Researcher: The target is a phage baseplate protein from Oceanospirillaceae.

Target sequence: MIGLSRKTGQLLSGWDYFTELAEDALTTQLGSREKRRDYGSRLPELLSRITGDDVLMLAKVYAAQTFVHPPNNLAHFFKADRILAGRHDTGLWLKISGIWQGKPVQFEVSVYANRP

Starting minibinder: GVFDDLEALIKETNKAKPKDIPKIKRKILRLLKKIEAMGLGKKADREIKRIMRKLKKAKTKKDLFSVLNDTFDVMNRNLVKIHNYEARQRANQ

Predicted complex (target, then binder):
């Protein structure tokens, strides 16, 4: 898979492009894209109550759901097998491990408060 | 689906008072049995039975969160199988 980075405009391929697509899906609130209201995740919902005792476990659940949510178009490429969640000063972090094209991989995503 | 059930149990456990613990334990057990019935494999079945034993000993809200976290871990490791199982159930209805 090949595409242009939304961050740098550089051509990305394979895993690098996939991780950018996954980050976009995880950080986009469901319903927030006018032409694709079924795209994204429920992770941004947690930012308004970041200190809740249930928040980190819900973050893991919402992340797992994002990978299998058909409108996000991620499940064909990646099988998540471990998701860790935590807080930092400005939001949530996720450490996601799984299998991509038969190989074990891992990446991190942050979900920041006050993101458009 | 079972991820929706898990979400609801996490939220219910967060608001739980001591009197709610037995009810929530029964609901978690029902979820674990539902997942076991999907036939996810020998490794998943061993983990589910371990979690059921841990649940039986659970007495506090903190214990329930630990059980729910373990439940998430086994569900997430079997995410594709669970998704396919539930998709087949919807197609057959």
């Amino acid at each position: 898979m090949i595409g242009l980075s939304r961050k740098t405009g550089q051509l990305l391929s394979g895993w690098d492009y996939f991780t950018e697509l996954a980050e976009d899906a995880l950080t986009t609130q469901l319903g927030s894209r006018e032409k694709r209201r079924d795209y994204g995740s429920r992770l941004p919902e947690l930012l308004s109550r970041i200190t809740g005792d249930d928040v980190l476990m819900l973050a893991k659940v919402y992340a797992a759901q994002t990978f299998v949510h058909p409108p996000n178009n991620l499940a064909h490429f990646f099988k998540a097998d471990r998701i860790l969640a935590g807080r930092h000063d400005t939001g949530l972090w996720l450490k996601i491990s799984g299998i991509w094209q038969g190989k074990p991989v891992q990446f991190e995503v942050s979900v920041y408060a006050n993101r458009p | 689906g079972v991820f929706d059930d898990l979400e609801a149990l996490i939220k219910e456990t967060n608001k739980a008072k001591p009197k709610d613990i037995p009810k929530i334990k029964r609901k978690i057990l029902r979820l674990l049995k539902k997942i076991e019935a999907m036939g996810l494999g020998k490794k998943a079945d061993r983990e589910i039975k371990r979690i059921m034993r841990k649940l039986k000993k659970a007495k506090t809200k903190k214990d329930l969160f630990s059980v729910l976290n373990d439940t998430f871990d086994v569900m997430n490791r079997n995410l594709v199988k669970i998704h396919n199982y539930e998709a087949r159930q919807r197609a057959n209805q």

All structures and outcomes here are model predictions, not experimental results.

In round 1, would the binder mutations I10D, F65I and F72I make it better?

Modeller: Probably not; it looks far worse. In the parent, meaning the best design so far, I10 lies against the target's D54, M57 and L58, F65 against its M57, and F72 against its K60, V61, A64 and I83. The variant cannot be placed reliably. Adding a charge and removing aromatic rings plausibly spoils this largely nonpolar fit.

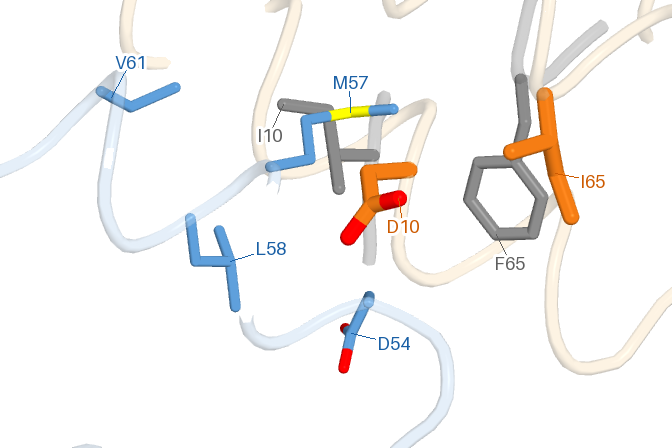
Binder mutations I10D and F65I near target D54, M57 and L58, with old side chains gray, new ones orange and target residues blue. The close-ups each come from a single predicted structure, whose polar contacts are dashed; the text goes by what most predictions agree on, which may be fewer bonds.

Researcher: Are E7D, L68K and R77L expected to let the binder engage the target more strongly?

Modeller: No, predicted binding is far weaker, with no dependable pose. The parent's E7 forms a salt bridge with target R42, rests against L58 and Y62, and hydrogen-bonds to that tyrosine. Aspartate keeps the charge but may be too short to reach. Binder L68 and R77 only graze the target, though their replacements could also contribute.

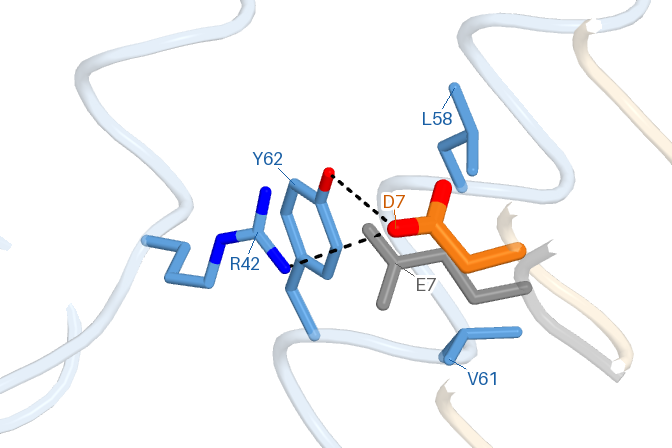
Binder mutation E7D with target R42, L58 and Y62.

Researcher: Characterise the binding outcome of D4P, E7S and F65H.

Modeller: Greatly impaired binding is predicted. Proline loses D4's hydrogen bond to target Q65. Serine still touches target Y62 but gives up E7's salt bridge and hydrogen bond, as one might expect of a short, neutral side chain. Histidine stays against target M57, while binder L79 loses contact with target A64.

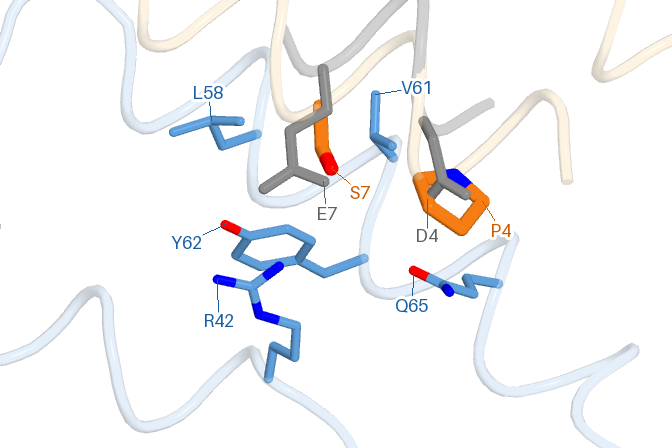
Binder mutations E7S and D4P with target R42, Y62 and Q65.

Researcher: How do I10M, K11A and F72L look for binding?

Modeller: Poor; modelled binding deteriorates sharply and the binder's placement is uncertain. The parent's K11 leans on target L58 but sits near the similarly charged R42, so alanine could relieve some repulsion. Any such benefit seems outweighed, perhaps because methionine and leucine, although hydrophobic, differ in shape from the residues they replace.

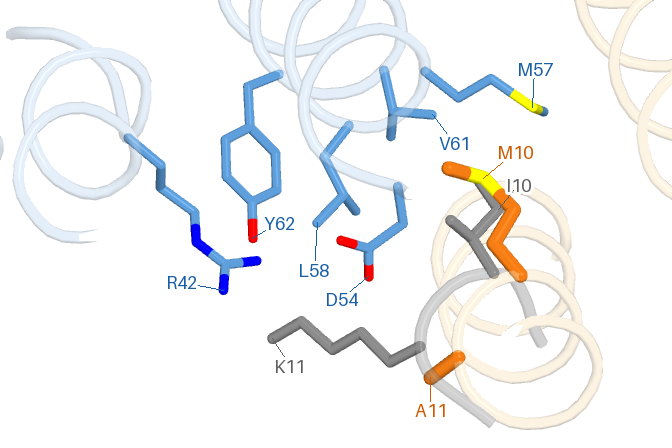
Binder mutations I10M and K11A with target R42, D54, M57 and L58.

Researcher: Would F72H and R77K make the binder better?

Modeller: Probably not; it looks much worse, and no convincing complex emerges. R77K keeps the charge at a position that only brushes target D81, so I suspect F72H more. A smaller, more polar ring may suit target V61, A64 and I83 poorly, though this round cannot separate the mutations.

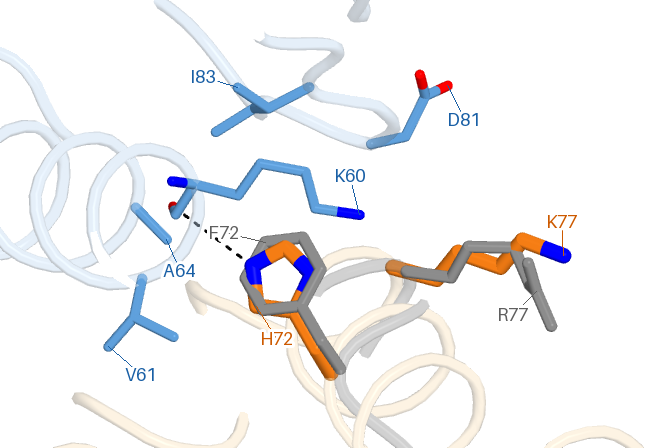
Binder mutations F72H and R77K with target V61, A64, D81 and I83.

Researcher: Are E7W and I10W predicted to strengthen engagement?

Modeller: No, the computed engagement is far weaker. Tryptophan cannot replace E7's salt bridge to target R42, and bulky rings about a helical turn apart may crowd each other over target L58. Without a trustworthy pose, that remains an inference.

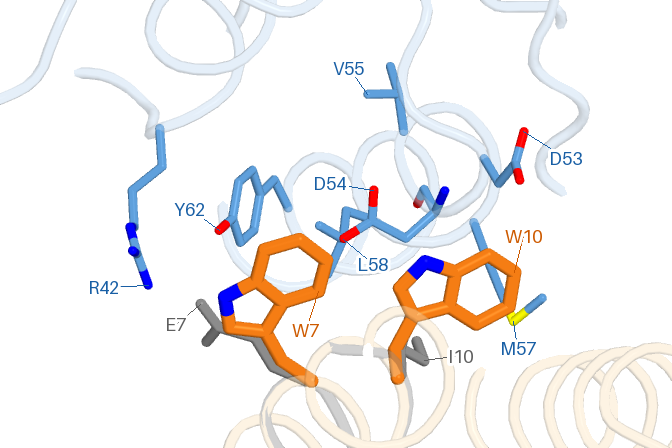
Binder mutations E7W and I10W, laid onto the parent's pose, with target R42, D54, M57, L58 and Y62.

Researcher: Characterise the outcome of F72M, R77Q and L79P.

Modeller: Severely impaired binding is expected, with no settled position on the target. Methionine removes the F72 ring, and proline replaces a leucine that covers target A64 and V68. Proline also lacks the backbone hydrogen a helix needs, so it may distort the binder's fourth helix, which supplies much of the interface.

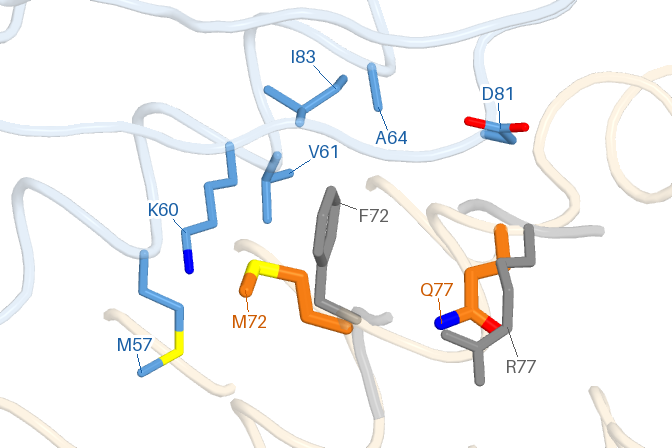
Binder mutations F72M and R77Q with target K60, V61, A64, D81 and I83.

Researcher: The parent is still the starting design. How do N14S, N69D and A91L look?

Modeller: Promising: predicted binding improves, and all three carry forward in the new parent. Binder S14 keeps the contact with target D54 and adds a hydrogen bond to D53. Binder D69 stays against target M57 and turns a hydrogen bond with K60 into a salt bridge. Target D53 also gains a salt bridge with binder K61 and contact with binder F65. Better polar pairing is the likely reason, since binder L91 has no consistent target contact, but no mutation is isolated.

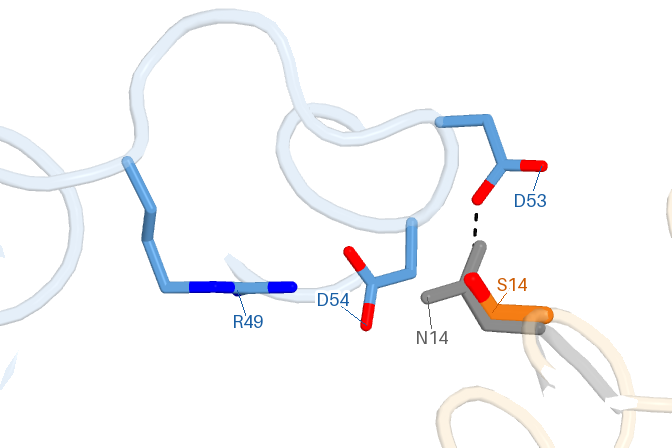
Binder mutation N14S with target R49, D53 and D54.

Researcher: Would F65R, D73E and N76D improve on that parent?

Modeller: Probably not; it looks about the same, so the parent stays. Binder R65 keeps phenylalanine's contacts and forms a salt bridge with target D53, while binder K61 loses its own. The longer E73 bridges to target K60, which D73 hardly reaches. Binder D76 shifts a hydrogen bond from the backbone of target D81 to that of R82. Gains and losses may roughly cancel.

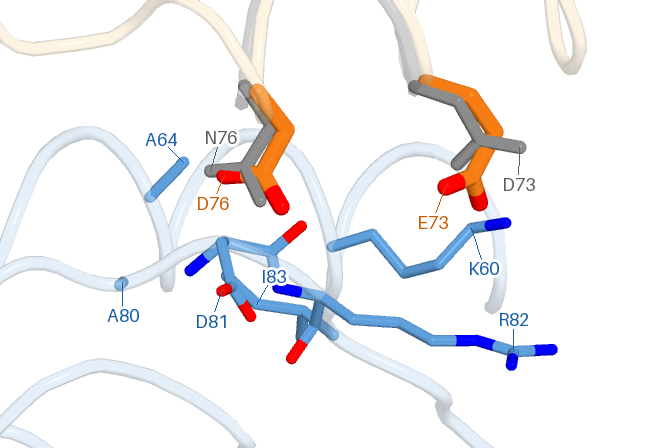
Binder mutations N76D and D73E with target K60, D81, R82 and I83.

Researcher: Should we expect stronger engagement from F3Y, S14A and D69E?

Modeller: No, it is predicted to be far weaker. Tyrosine meets target Q65, as F3 does. Alanine loses the hydrogen bond to target D53, and binder K61's salt bridge goes too. Glutamate still pairs with target K60 but leaves M57. The loosening around target D53 and M57 may explain part of the drop.

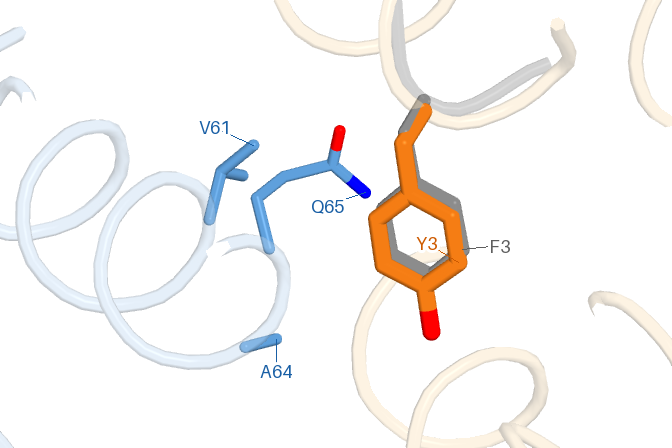
Binder mutation F3Y with target V61, A64 and Q65.

Researcher: Characterise the binding outcome of K11Q, L68P and H83I.

Modeller: The prediction is heavily impaired binding. Glutamine removes the like charge near target R42, and isoleucine sits more fully against target V68, both apparently helpful. But proline enters the binder's fourth helix near target M57, and binder S14 and K61 lose their polar links to target D53. A disturbed helix is a plausible cause.

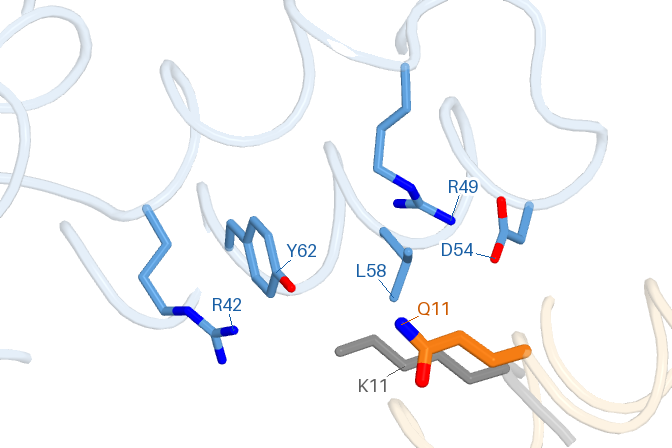
Binder mutation K11Q with target R42 and L58.

Researcher: How do L6V, E7V and F65W look for binding?

Modeller: Poor; computed binding deteriorates. Binder V6 keeps contact with target V61, and W65 extends to target D54. Binder V7 nestles against target L58, V61 and Y62, but cannot make glutamate's salt bridge or hydrogen bond. The added contact apparently fails to compensate.

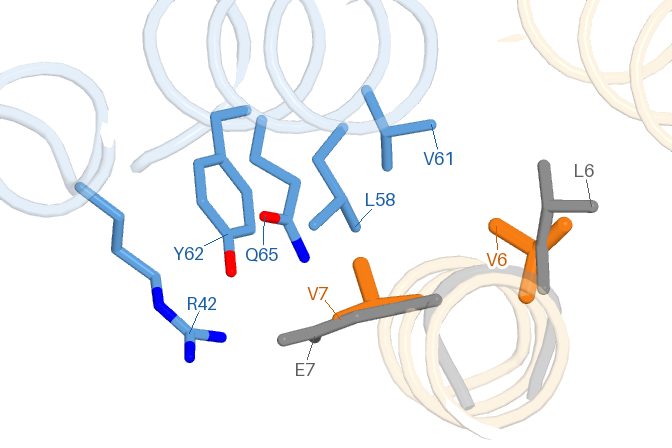
Binder mutations E7V and L6V with target R42, L58, V61 and Y62.

Researcher: Would F72N and L79D make the binder better?

Modeller: Probably not; it looks worse. Asparagine only skims target K60 and V61, leaving A64 and I83. The binder's D79 keeps target V68, loses A64, and gains a salt bridge with the target's K79. That new pair seems insufficient to repay the lost hydrophobic contact.

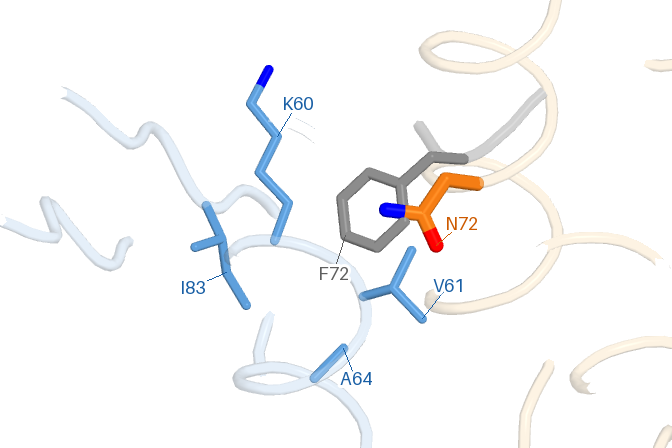
Binder mutation F72N with target K60, V61, A64 and I83.

Researcher: Will E7I, F65D and L68H give stronger modelled engagement?

Modeller: No, it is predicted to weaken. Isoleucine, like valine, covers target L58, V61 and Y62 without E7's polar bonds. Binder H68 settles against target M57, but D65 loses contact with target D53, possibly through repulsion between the acids. Binder K61's salt bridge also disappears.

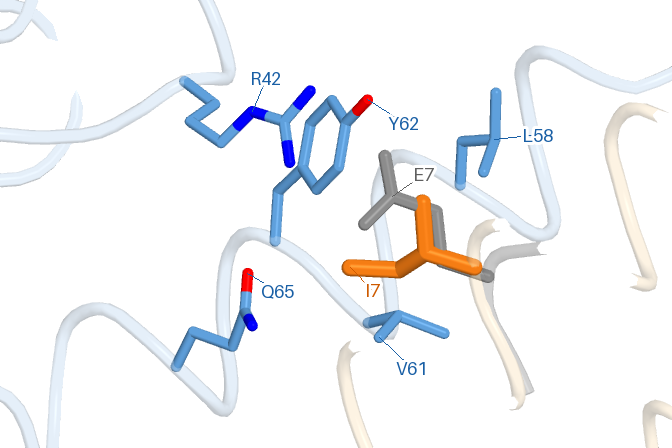
Binder mutation E7I with target R42, L58, V61 and Y62.

Researcher: Characterise the outcome of L6G, F65V and F72Y.

Modeller: Greatly impaired binding is predicted, and the complex is too uncertain to read contacts from. Glycine removes a side chain facing target V61 and tends to destabilise helices. Valine offers target M57 less surface, and tyrosine brings a hydroxyl into mostly nonpolar surroundings. Any of these could matter.

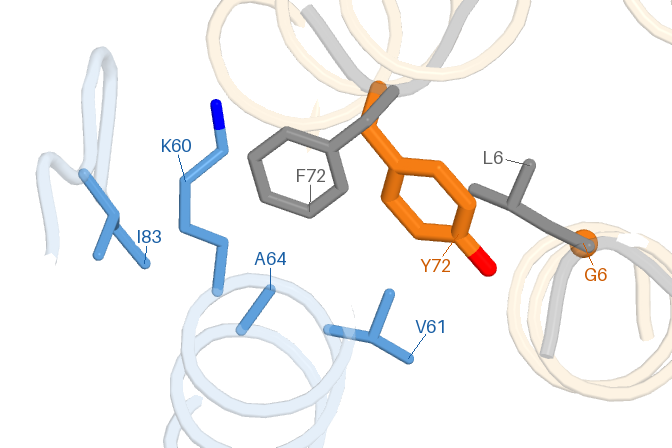
Binder mutations F72Y and L6G with target K60, V61, A64 and I83.

Researcher: How do E7K, S14Q and R77E look?

Modeller: Poor; expected binding falls steeply, with no reliable arrangement of the chains. Lysine would put a positive charge by target R42, turning attraction into repulsion. Glutamine may be too long to copy serine's bond to target D53, and R77E would bring an acid near target D81.

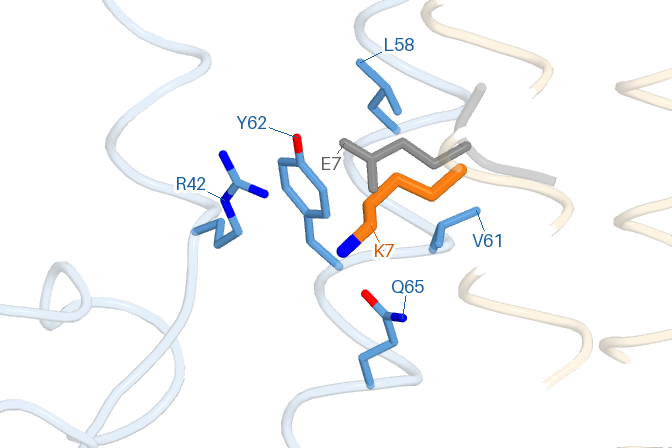
Binder mutation E7K with target R42, L58 and Y62.

Researcher: Would F65L, D69E and R77A make the binder better?

Modeller: Probably not; it looks far worse. Glutamate retains the contacts with target M57 and K60, and alanine remains marginal at target D81. Leucine keeps target M57 but loses D53, as do binder S14 and K61. Both rounds containing D69E give up these polar links, so the longer acid might shift the binder, although accompanying mutations could equally be responsible.

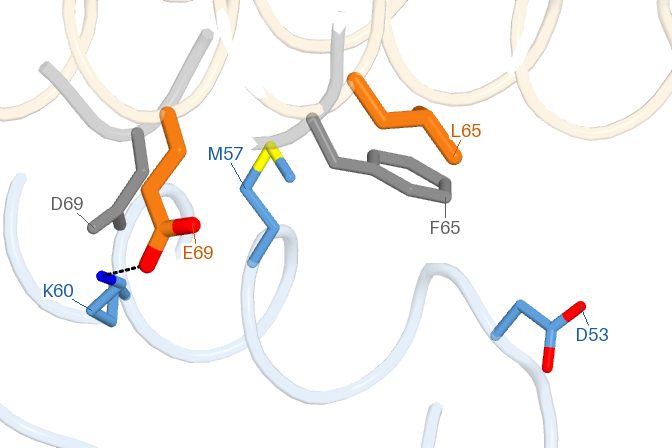
Binder mutations D69E and F65L with target D53, M57 and K60.

Researcher: Are N76V and H83Y expected to let the binder engage more strongly?

Modeller: Yes, predicted binding is stronger, and both are kept. Valine gives up a hydrogen bond to the backbone of target D81 and instead fits against D81 and I83. Where histidine scarcely reaches target V68, the larger tyrosine lies across V68 and P70. Binder F3 also gains target V61 and A64, and binder D4 hydrogen-bonds to target Q65. Broader nonpolar contact probably helps, though neither mutation can take sole credit.

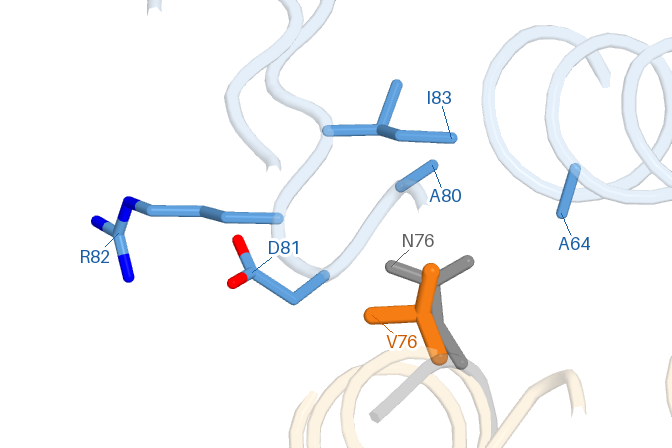
Binder mutation N76V with target D81 and I83.

Researcher: Which design is best overall?

Modeller: The one carrying N14S, N69D, N76V, H83Y and A91L. It is predicted to be far better than the start, with a confidently modelled interface.

Final sequence: GVFDDLEALIKETSKAKPKDIPKIKRKILRLLKKIEAMGLGKKADREIKRIMRKLKKAKTKKDLFSVLDDTFDVMVRNLVKIYNYEARQRLNQ

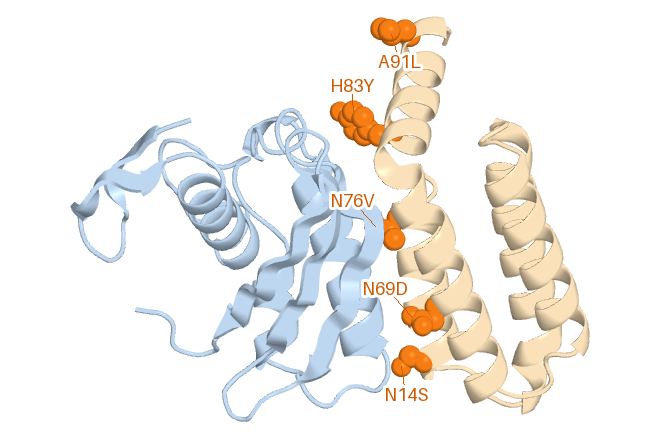
The whole final complex, with the target pale blue, the binder pale orange and side chains that differ from the start as orange spheres.

Researcher: What does this target want from a binder?

Modeller: The predictions favor a hydrophobic face, built from the binder's first and fourth helices, over target M57, L58, V61, A64 and I83. Binder F3, L6, I10, F65, F72 and V76 supply it, while L79 and Y83 extend it toward target V68 and P70. Every variant replacing F72 fares worse, whereas position 65 accommodates arginine in one combination.

Around that face, they favor polar side chains of suitable charge and length: glutamate at binder position 7 for target R42 and Y62, aspartate at 69 for target K60, and serine at 14 with lysine at 61 for target D53.

They disfavor prolines or glycine in the contacting helices, replacing binder I10 or F72, and shortening, neutralising or reversing the charge of binder E7. Because the mutations always come in groups, these preferences for single positions remain inferences.